# Reading an antibody interface with an HMA domain-containing protein

The starting design is an antibody Fv whose heavy and light chains sit across helices and loops of its target, an HMA domain-containing protein. All structures and outcomes here are computed, and none is measured.

Starting design: VH: EVTLKESGPALVKPTQTLTLTCTFSGFSLATDPGIVGWIRQPPGKALEWLANIDDDDDIAYNPSLKNRLTISKDTSKNQVVLTMTNMDPVDTATYYCAREGPPGETVWGQGTMVTVSS VL: DIQMTQSPSSLSASVGDRVTITCLASEDIEIQLAWYQQKPGKAPKLLIYAVDLLQSGVPSRFSGSGSGTDYTLTISSLQPEDFATYYCQQAANDAYTFGGGTKVEIK

Target: MKHLLTLLLSLIAITSCVAGDPVQFIYHGEVAGIMCIHCTHKVESALSKMEGVRTVKVTRNESGGLPRLEIIAARATLTREDAVKALGEDAKMYDLRSLKLVKAK

Co-folded model of the target and the binder:
């Protein structure tokens, strides 16, 4: 019991020390198959339904090549495989090449 | 291999309603993802987009024509249908259907010429 | 509505020439710009999507570039089969606007 209380206090302290409210984890990835704004909307909508996800944005890669995916989530446990599962049948259209945690706030 | 074929009348009188059908082979509207659209091209002029429908029935219409257009799917016949009301001679064009699938799977039909005259 | 102003409306070129076609959008487009090739009596063929991504099976002499409102299709060494009309298309909103086209003719 005392260890659970200590862990809860540690989690509260971590949350209090993280910049911004709420706690944020930023993921970056690359997605193939984006041809129109409708494609962007489908990917963003599907990935936004994952638990703990706050925003999903597909943007142009300024260096050229595959569009970038940015996910802001409340958890650090998001994986590429979770995102592919969330796409469901749309994974036949939109190939998520990578997804990496790049920043915790 | 995905193919698309447009069908409908070659001649329509002014004020009549045009109904065009796009029939798919090698692709299932019921189960496969994708975006199906209609585009027209008046003789010697630029392409003009008309409407899109996707596998989740999300629809978009050209804003300048939205009150004249209806797009729908008939998944049992593997068809997408476009209806355009109040036809006018300026609507004379070749009408295309097209599907946007995975990269390398964008396919257009051969088009069907529709002439609107008295 | 996003307007696409394509230039030139036509051009004459020789086999081996470098050809450049431009599209100006009335608003910023981020990702969703495509280039199509159309030959007489045929449906358009997608060449480039997402500004600079080459469609499968399209020769590498075709390339796209641009950002903001200014976009370019380049054919690095024109071939006999490249004489066609080229269209840009924005897909950044639900209007999916095409440019007016550029006819590339043999000199």
């Amino acid at each position: 019991m005392k260890h659970l209380l200590t862990l809860l206090l540690s989690l509260i302290a971590i949350t209090s020390c993280v910049a911004g409210d709420p706690v944020q984890f930023i993921y970056h990835g690359e997605v193939a198959g984006i041809m129109c704004i409708h494609c962007t909307h489908k990917v963003e909508s599907a990935l936004s339904k994952m638990e703990g996800v706050r925003t999903v944005k597909v943007t142009r890669n300024e260096s050229g090549g595959l569009p970038r995916l940015e996910i802001i989530a409340a958890r650090a446990t998001l994986t590429r495989e979770d995102a592919v599962k969330a796409l469901g049948e749309d994974a036949k259209m939109y190939d998520l090449r990578s997804l990496k945690l790049v920043k915790a706030k | 291999e995905v193919t698309l074929k447009e069908s409908g009348p070659a001649l329509v009188k002014p004020t009549q309603t045009l109904t065009l059908t796009c029939t798919f082979s090698g692709f299932s509207l019921a189960t496969d993802p994708g975006i199906v659209g209609w585009i027209r091209q008046p003789p010697g002029k630029a392409l003009e987009w008309l409407a899109n429908i996707d596998d989740d029935d999300d629809i978009a219409y050209n804003p300048s024509l939205k009150n004249r257009l209806t797009i729908s799917k008939d998944t049992s016949k593997n068809q997408v249908v476009l209806t355009m009301t109040n036809m006018d001679p300026v609507d004379t064009a070749t009408y295309y259907c097209a599907r946007e699938g995975p990269p390398g799977e964008t396919v257009w039909g051969q088009g069907t010429m529709v002439t609107v005259s008295s | 509505d996003i307007q696409m102003t394509q230039s030139p409306s036509s051009l004459s070129a020789s086999v081996g020439d470098r050809v450049t076609i431009t599209c100006l959008a009335s608003e910023d487009i981020e990702i969703q710009l495509a280039w199509y090739q159309q030959k007489p009596g045929k449906a358009p063929k997608l060449l480039i999507y997402a500004v600079d991504l080459l469609q499968s099976g399209v020769p590498s002499r075709f390339s796209g570039s641009g950002s903001g409102t200014d976009y370019t299709l380049t054919i690095s060494s024109l071939q006999p089969e490249d004489f066609a009309t080229y269209y840009c298309q924005q897909a950044a909103n639900d209007a999916y606007t095409f440019g007016g086209g550029t006819k590339v003719e043999i000199k």

Numbering is sequential along each chain. Binder residues are marked heavy or light, and the rest are the target's.

Heavy Asp54, Asp55 and Asp56 form salt bridges with target Lys42, while heavy Pro33 and Pro102 rest against Lys92 and Met93. The light chain covers Met35, Cys36, Ile37 and Thr40, along with the loop from Arg60 to Pro67. Each round mutates the parent, meaning the best design so far.

## Around target Met35 and His38

Round 1. Should light Y49T go into affinity maturation?

Prediction: No, it seems to undermine binding. Light Tyr49, a framework residue, lies against Met35, and its replacement cannot be placed reliably. Aromatic rings pair well with methionine, and threonine is probably too short to substitute. The parent stays.

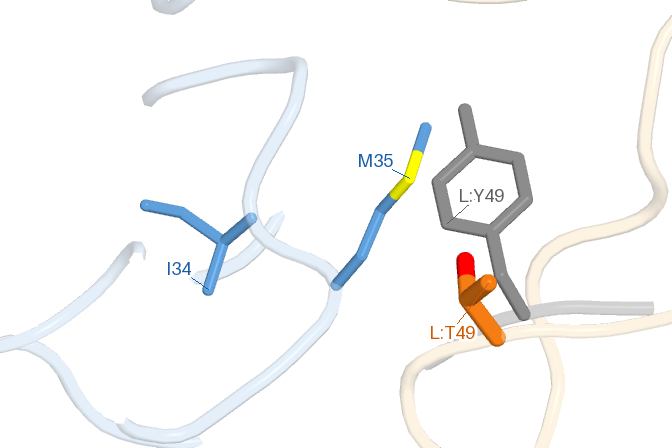
Light Y49T beside target Ile34 and Met35, with the old side chain gray, the new one orange and target residues blue. Throughout, dashed lines are the polar contacts of just the one model drawn; a bond that most other predictions lack is treated as absent in the text.

Round 2. What's the binding verdict on heavy I35Q?

Prediction: Indifferent, with no real change expected. Isoleucine and glutamine both reach His38 from CDR-H1, suggesting that this contact tolerates a polar side chain. Elsewhere, heavy Pro33 picks up Glu89 and light Gln32 loses Ile37. The mutation is not kept.

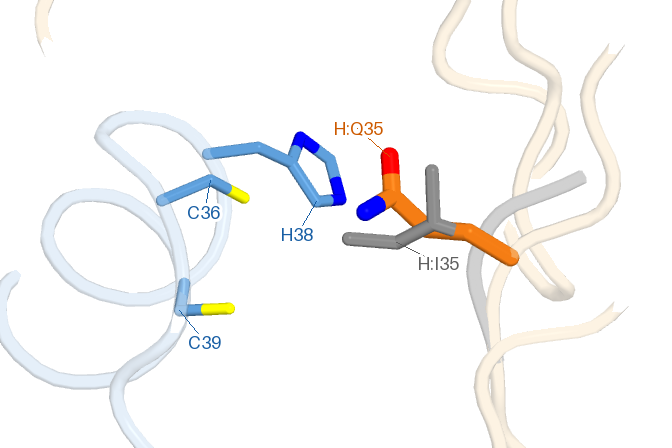
Heavy I35Q beside target Cys36, His38 and Cys39.

## The CDR3 loops and their neighbors

Round 3. Does heavy P103L disrupt association with the target?

Prediction: Yes, modelled association is severely disrupted. Heavy Pro103 in CDR-H3 sits against Gly33, whereas the leucine variant has no dependable pose. In this parent, the loop may rely on proline's compact, rigid ring. Proline stays.

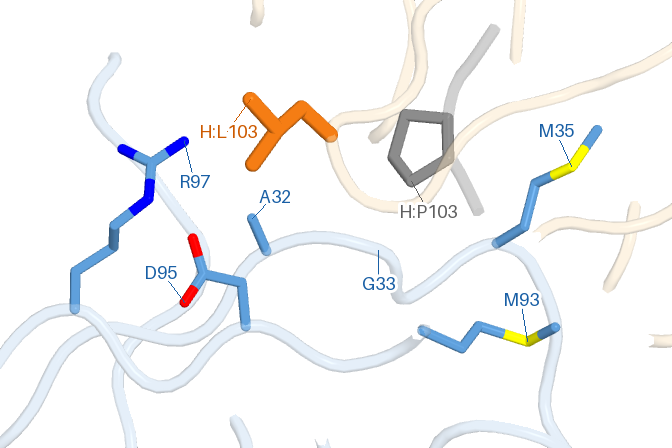
Heavy P103L beside target Ala32, Gly33, Met93 and Asp95.

Round 4. Does heavy P33S/light A91L leave the target bound more firmly than the parent does?

Prediction: No, it is computed to bind about as firmly. Heavy Ser33 keeps proline's contact with Met93, gives up Lys92 and hydrogen-bonds to the Glu89 backbone. Light Leu91, like alanine, touches Cys36 and makes a backbone hydrogen bond with Ile37. Light Gln32 trades packing against Ile37 for a bond to its backbone, and light Ile31 loses Val58. Gains and losses may cancel, and neither mutation is kept.

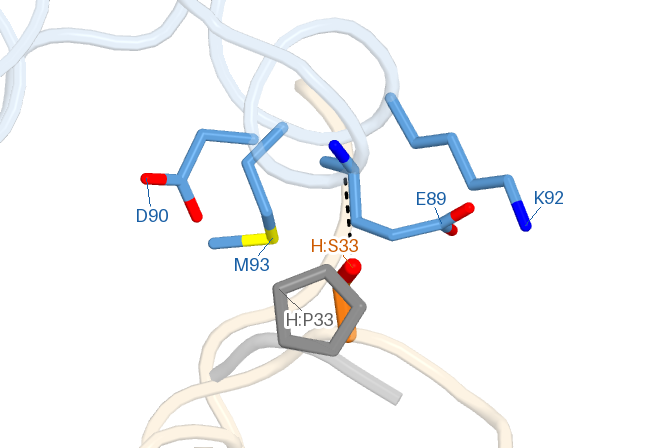
Heavy P33S beside target Glu89, Lys92 and Met93.

Round 5. Heavy P102N: good idea or bad idea for binding?

Prediction: Bad idea, as predicted binding drops sharply. Heavy Pro102 lies against Lys92 and Met93, and asparagine's placement is uncertain. A polar, more flexible residue plausibly sacrifices both nonpolar contact and loop shape. The parent is unchanged.

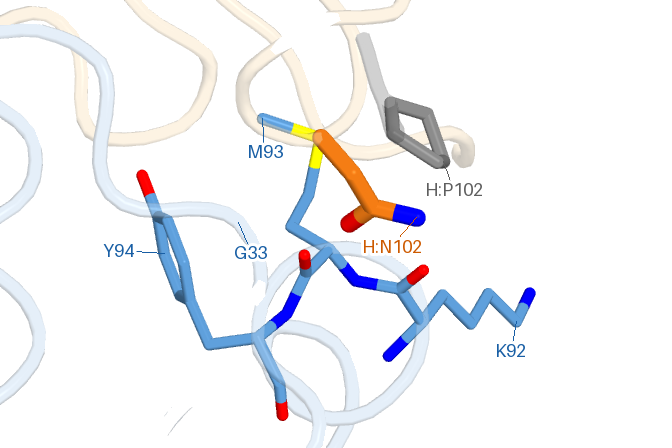
Heavy P102N, overlaid on the parent's pose, beside target Lys92 and Met93.

Round 6. Hypothetically, would heavy T106V make binding worse or better?

Prediction: Better, in the model. Heavy Thr106 only grazes Met35, while valine packs against it. Exchanging a hydroxyl for a methyl preserves the branched shape and probably suits the nonpolar methionine. The gain comes despite losing the heavy Asp55 salt bridge to Lys42 and the contacts of heavy Pro103 with Gly33 and light Gln32 with Ile37. This variant becomes the parent.

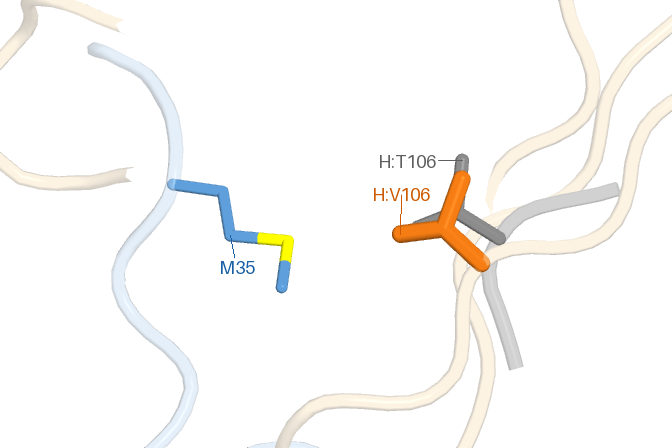
Heavy T106V beside target Met35.

Round 7. Should heavy D58I/G104W go into affinity maturation?

Prediction: No, the pair is expected to undermine binding badly. In this parent, heavy Asp58 touches His38 and forms a salt bridge with Lys42, while heavy Gly104 just brushes Met35. Neither replacement can be positioned with confidence. Isoleucine removes a complementary charge and tryptophan may crowd the loop, but their effects cannot be separated. Both are dropped.

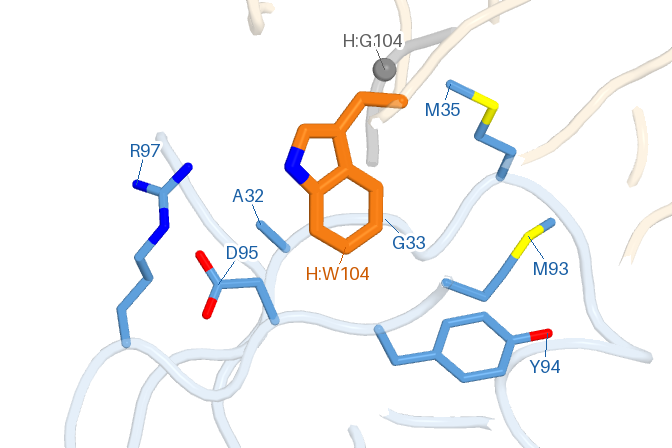
Heavy G104W beside target Gly33, Met35, Met93 and Asp95.

Round 8. What's the binding verdict on heavy D54L/P102A?

Prediction: Unfavorable, with far weaker computed binding. Heavy Asp54 packs against and hydrogen-bonds to His38 and pairs with Lys42. Leucine can supply neither polar interaction. Heavy Pro102 now only skims Lys92 and Met93, though alanine could still loosen the loop. The variant's pose is unresolved, and either mutation could be responsible. The parent stands.

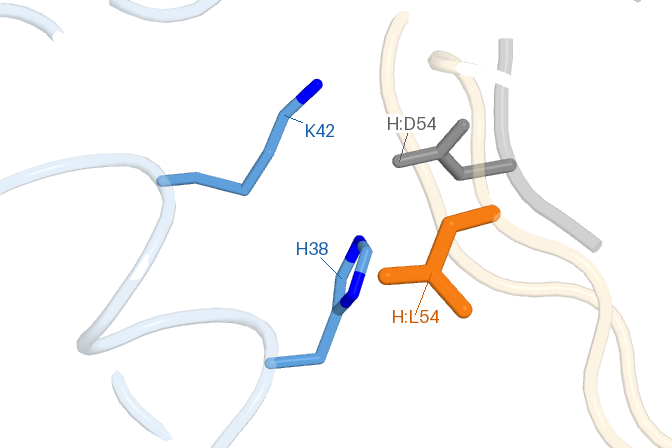
Heavy D54L, overlaid on the parent's pose, beside target His38 and Lys42.

## Around target Arg60 and Cys36

Round 9. Does light I31L disrupt association with the target?

Prediction: Yes, predicted association suffers greatly. Light Ile31 in CDR-L1 fits against Thr59, Arg60 and Pro67, but no reliable arrangement emerges with leucine. The two residues share size and greasiness, so the position of the branch probably matters. Isoleucine is retained.

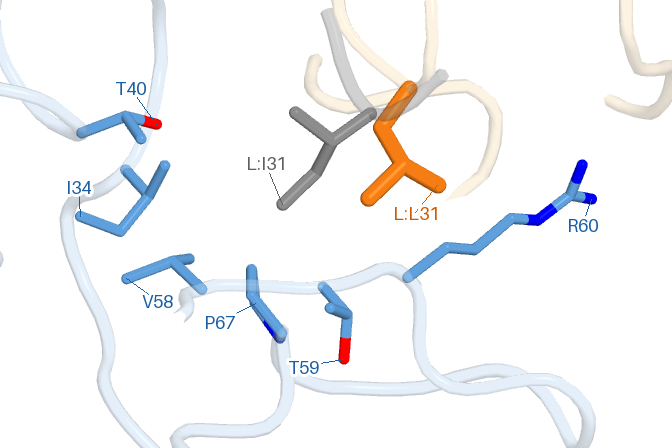
Light I31L beside target Thr59, Arg60 and Pro67.

Round 10. Would light V51N leave the target held more firmly than the parent does?

Prediction: No, far less firmly in the model. Light Val51 in CDR-L2 leans on Arg60, and asparagine's contacts are uncertain. A polar amide may be a poor partner for arginine's hydrocarbon stem, or it may alter the binder's turn. Valine stays.

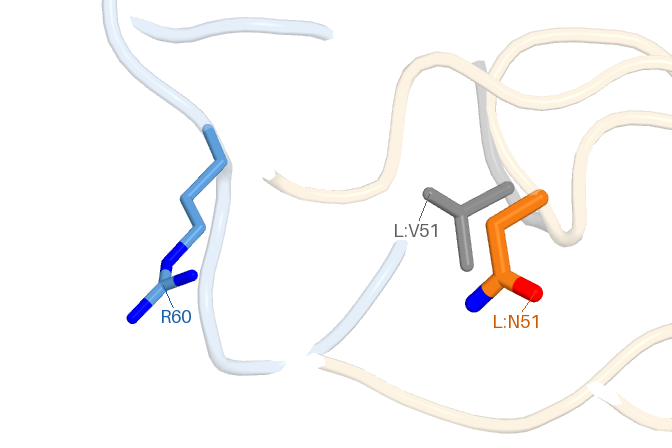
Light V51N beside target Arg60.

Round 11. Heavy G101Y/light Y96W: good idea or bad idea for binding?

Prediction: Bad idea, since expected affinity falls steeply. Heavy Gly101 scarcely reaches Met93, and light Tyr96 rests on Cys36. Both mutations add bulk, and neither new ring has a trustworthy position. Crowding is plausible at either site, and the pair is discarded.

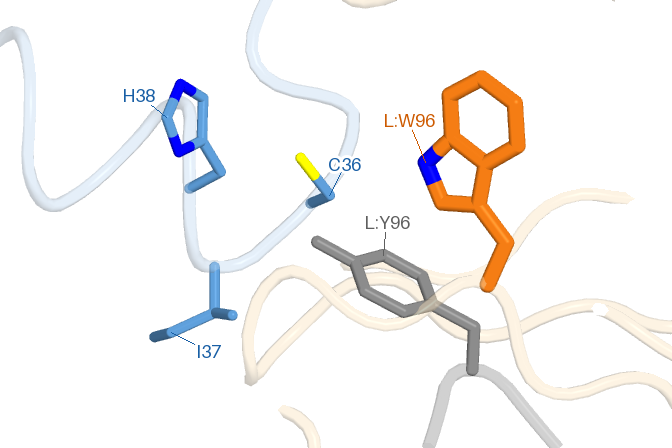
Light Y96W, overlaid on the parent's pose, beside target Cys36, Ile37 and His38.

Round 12. Hypothetically, would light Q32Y make binding worse or better?

Prediction: Far better, as modelled. Light Gln32 touches Cys36 and hydrogen-bonds to its backbone and to Thr40. Tyrosine gives up the backbone bond, keeps a bond to Thr40 and packs across Cys36, Ile37 and Thr40. Its broad ring probably covers this patch more fully while still offering a polar group.

Elsewhere, heavy Asp55 regains Lys42, while packing is lost between heavy Asp54 and His38, light Val51 and Arg60, and light Tyr96 and Cys36. This variant becomes the parent.

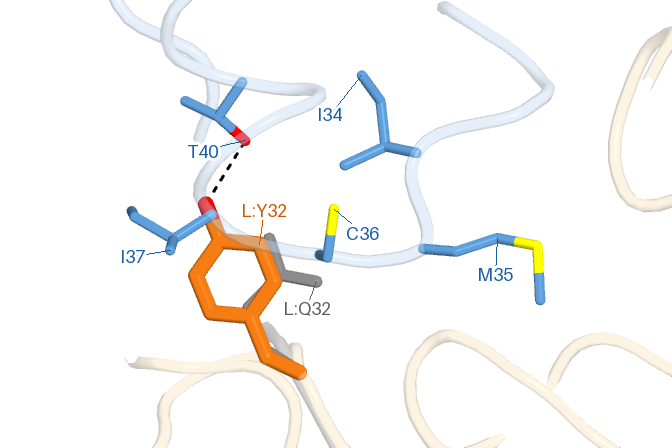
Light Q32Y beside target Cys36, Ile37 and Thr40.

## Heavy CDR3 between target Met93 and Met35

Round 13. Should heavy P103L go into affinity maturation on this parent?

Prediction: Optional, as computed binding seems unaffected. Heavy Pro103 now contacts Ala32 and Met93. Leucine instead touches Asp95 and makes a backbone hydrogen bond with Met93, while heavy Asp55 loses Lys42 and light Asp52 loses Gly64. The same mutation is very costly in round 3, so the intervening mutations may reduce the need for proline. It is not carried forward.

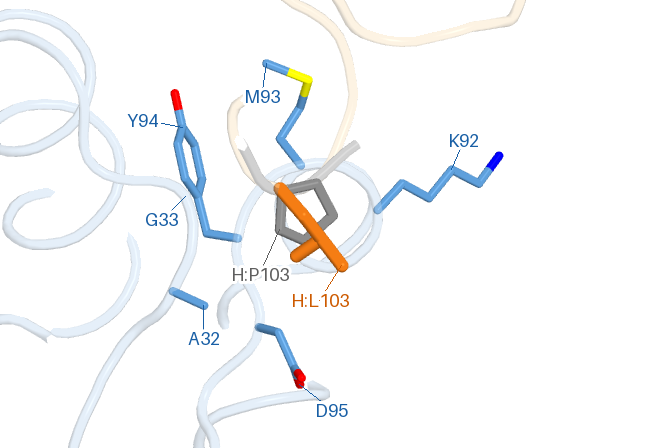
Heavy P103L beside target Ala32, Met93 and Asp95.

Round 14. What's the binding verdict on heavy P103V/light Y96R?

Prediction: Favorable, with stronger binding expected. Heavy Val103 keeps proline's contact with Ala32, adds Asp95 and exchanges packing on Met93 for a backbone hydrogen bond. Unlike proline, valine has a backbone NH to donate. Light Tyr96 only grazes Cys36 and His38, and arginine just grazes Cys36. Light Tyr49 gains Gly33 and Ile34, while heavy Glu100 loses Met93.

Leucine also bonds to Met93 without a predicted gain, so that bond is unlikely to be the whole explanation. Valine's fit against Ala32 may help, but neither mutation is tested alone. Both enter the parent.

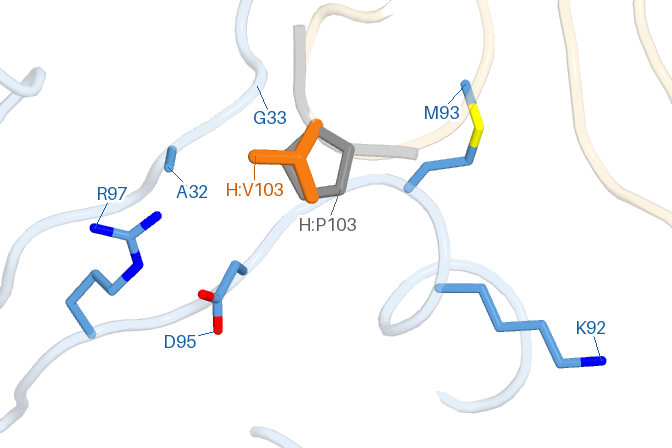
Heavy P103V beside target Ala32, Met93 and Asp95.

Round 15. Does heavy V106T disrupt association with the target?

Prediction: No, modelled association is essentially unaffected. Restoring threonine reduces valine's packing against Met35 to a faint touch. The contacts do not explain why reversing round 6 makes so little difference, although the remodelled interface may depend less on this spot. The parent keeps valine.

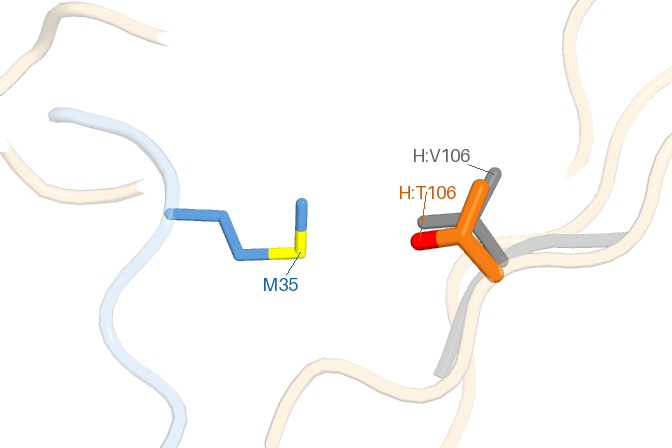
Heavy V106T beside target Met35.

## The whole interface

The best design overall is the round 14 variant, carrying heavy P103V/T106V and light Q32Y/Y96R. It is predicted to bind far better than the start, with a confidently modelled interface.

Final design: VH: EVTLKESGPALVKPTQTLTLTCTFSGFSLATDPGIVGWIRQPPGKALEWLANIDDDDDIAYNPSLKNRLTISKDTSKNQVVLTMTNMDPVDTATYYCAREGPVGEVVWGQGTMVTVSS VL: DIQMTQSPSSLSASVGDRVTITCLASEDIEIYLAWYQQKPGKAPKLLIYAVDLLQSGVPSRFSGSGSGTDYTLTISSLQPEDFATYYCQQAANDARTFGGGTKVEIK

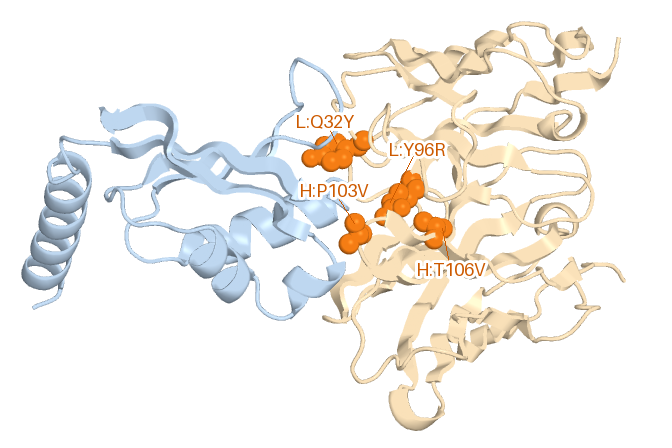
The final complex, with the target pale blue, the binder pale orange and side chains that differ from the start as orange spheres.

The predictions favor aromatic and nonpolar cover for the target's Met35 to Thr40 stretch. Light Tyr32 is the clearest case, combining packing with a hydrogen bond to Thr40, and light Tyr49 supplies a ring against Met35. Heavy Val106 also meets Met35, though its benefit depends on the parent. Near Arg60, the preference is for beta-branched, nonpolar light Ile31 and Val51.

On the heavy chain, the predictions favor keeping the CDR-H2 aspartates opposite His38 and Lys42, and proline at heavy 102. Valine at heavy 103 does well alongside light Arg96, while heavy 33, heavy 35 and light 91 tolerate the changes tried. The mutations to avoid are those that shorten light 49, shift the branch at light 31, or put asparagine at light 51 or heavy 102. Removing the acidic charges or replacing heavy Gly101 or Gly104 with large rings also looks risky, though that evidence comes only from paired mutations.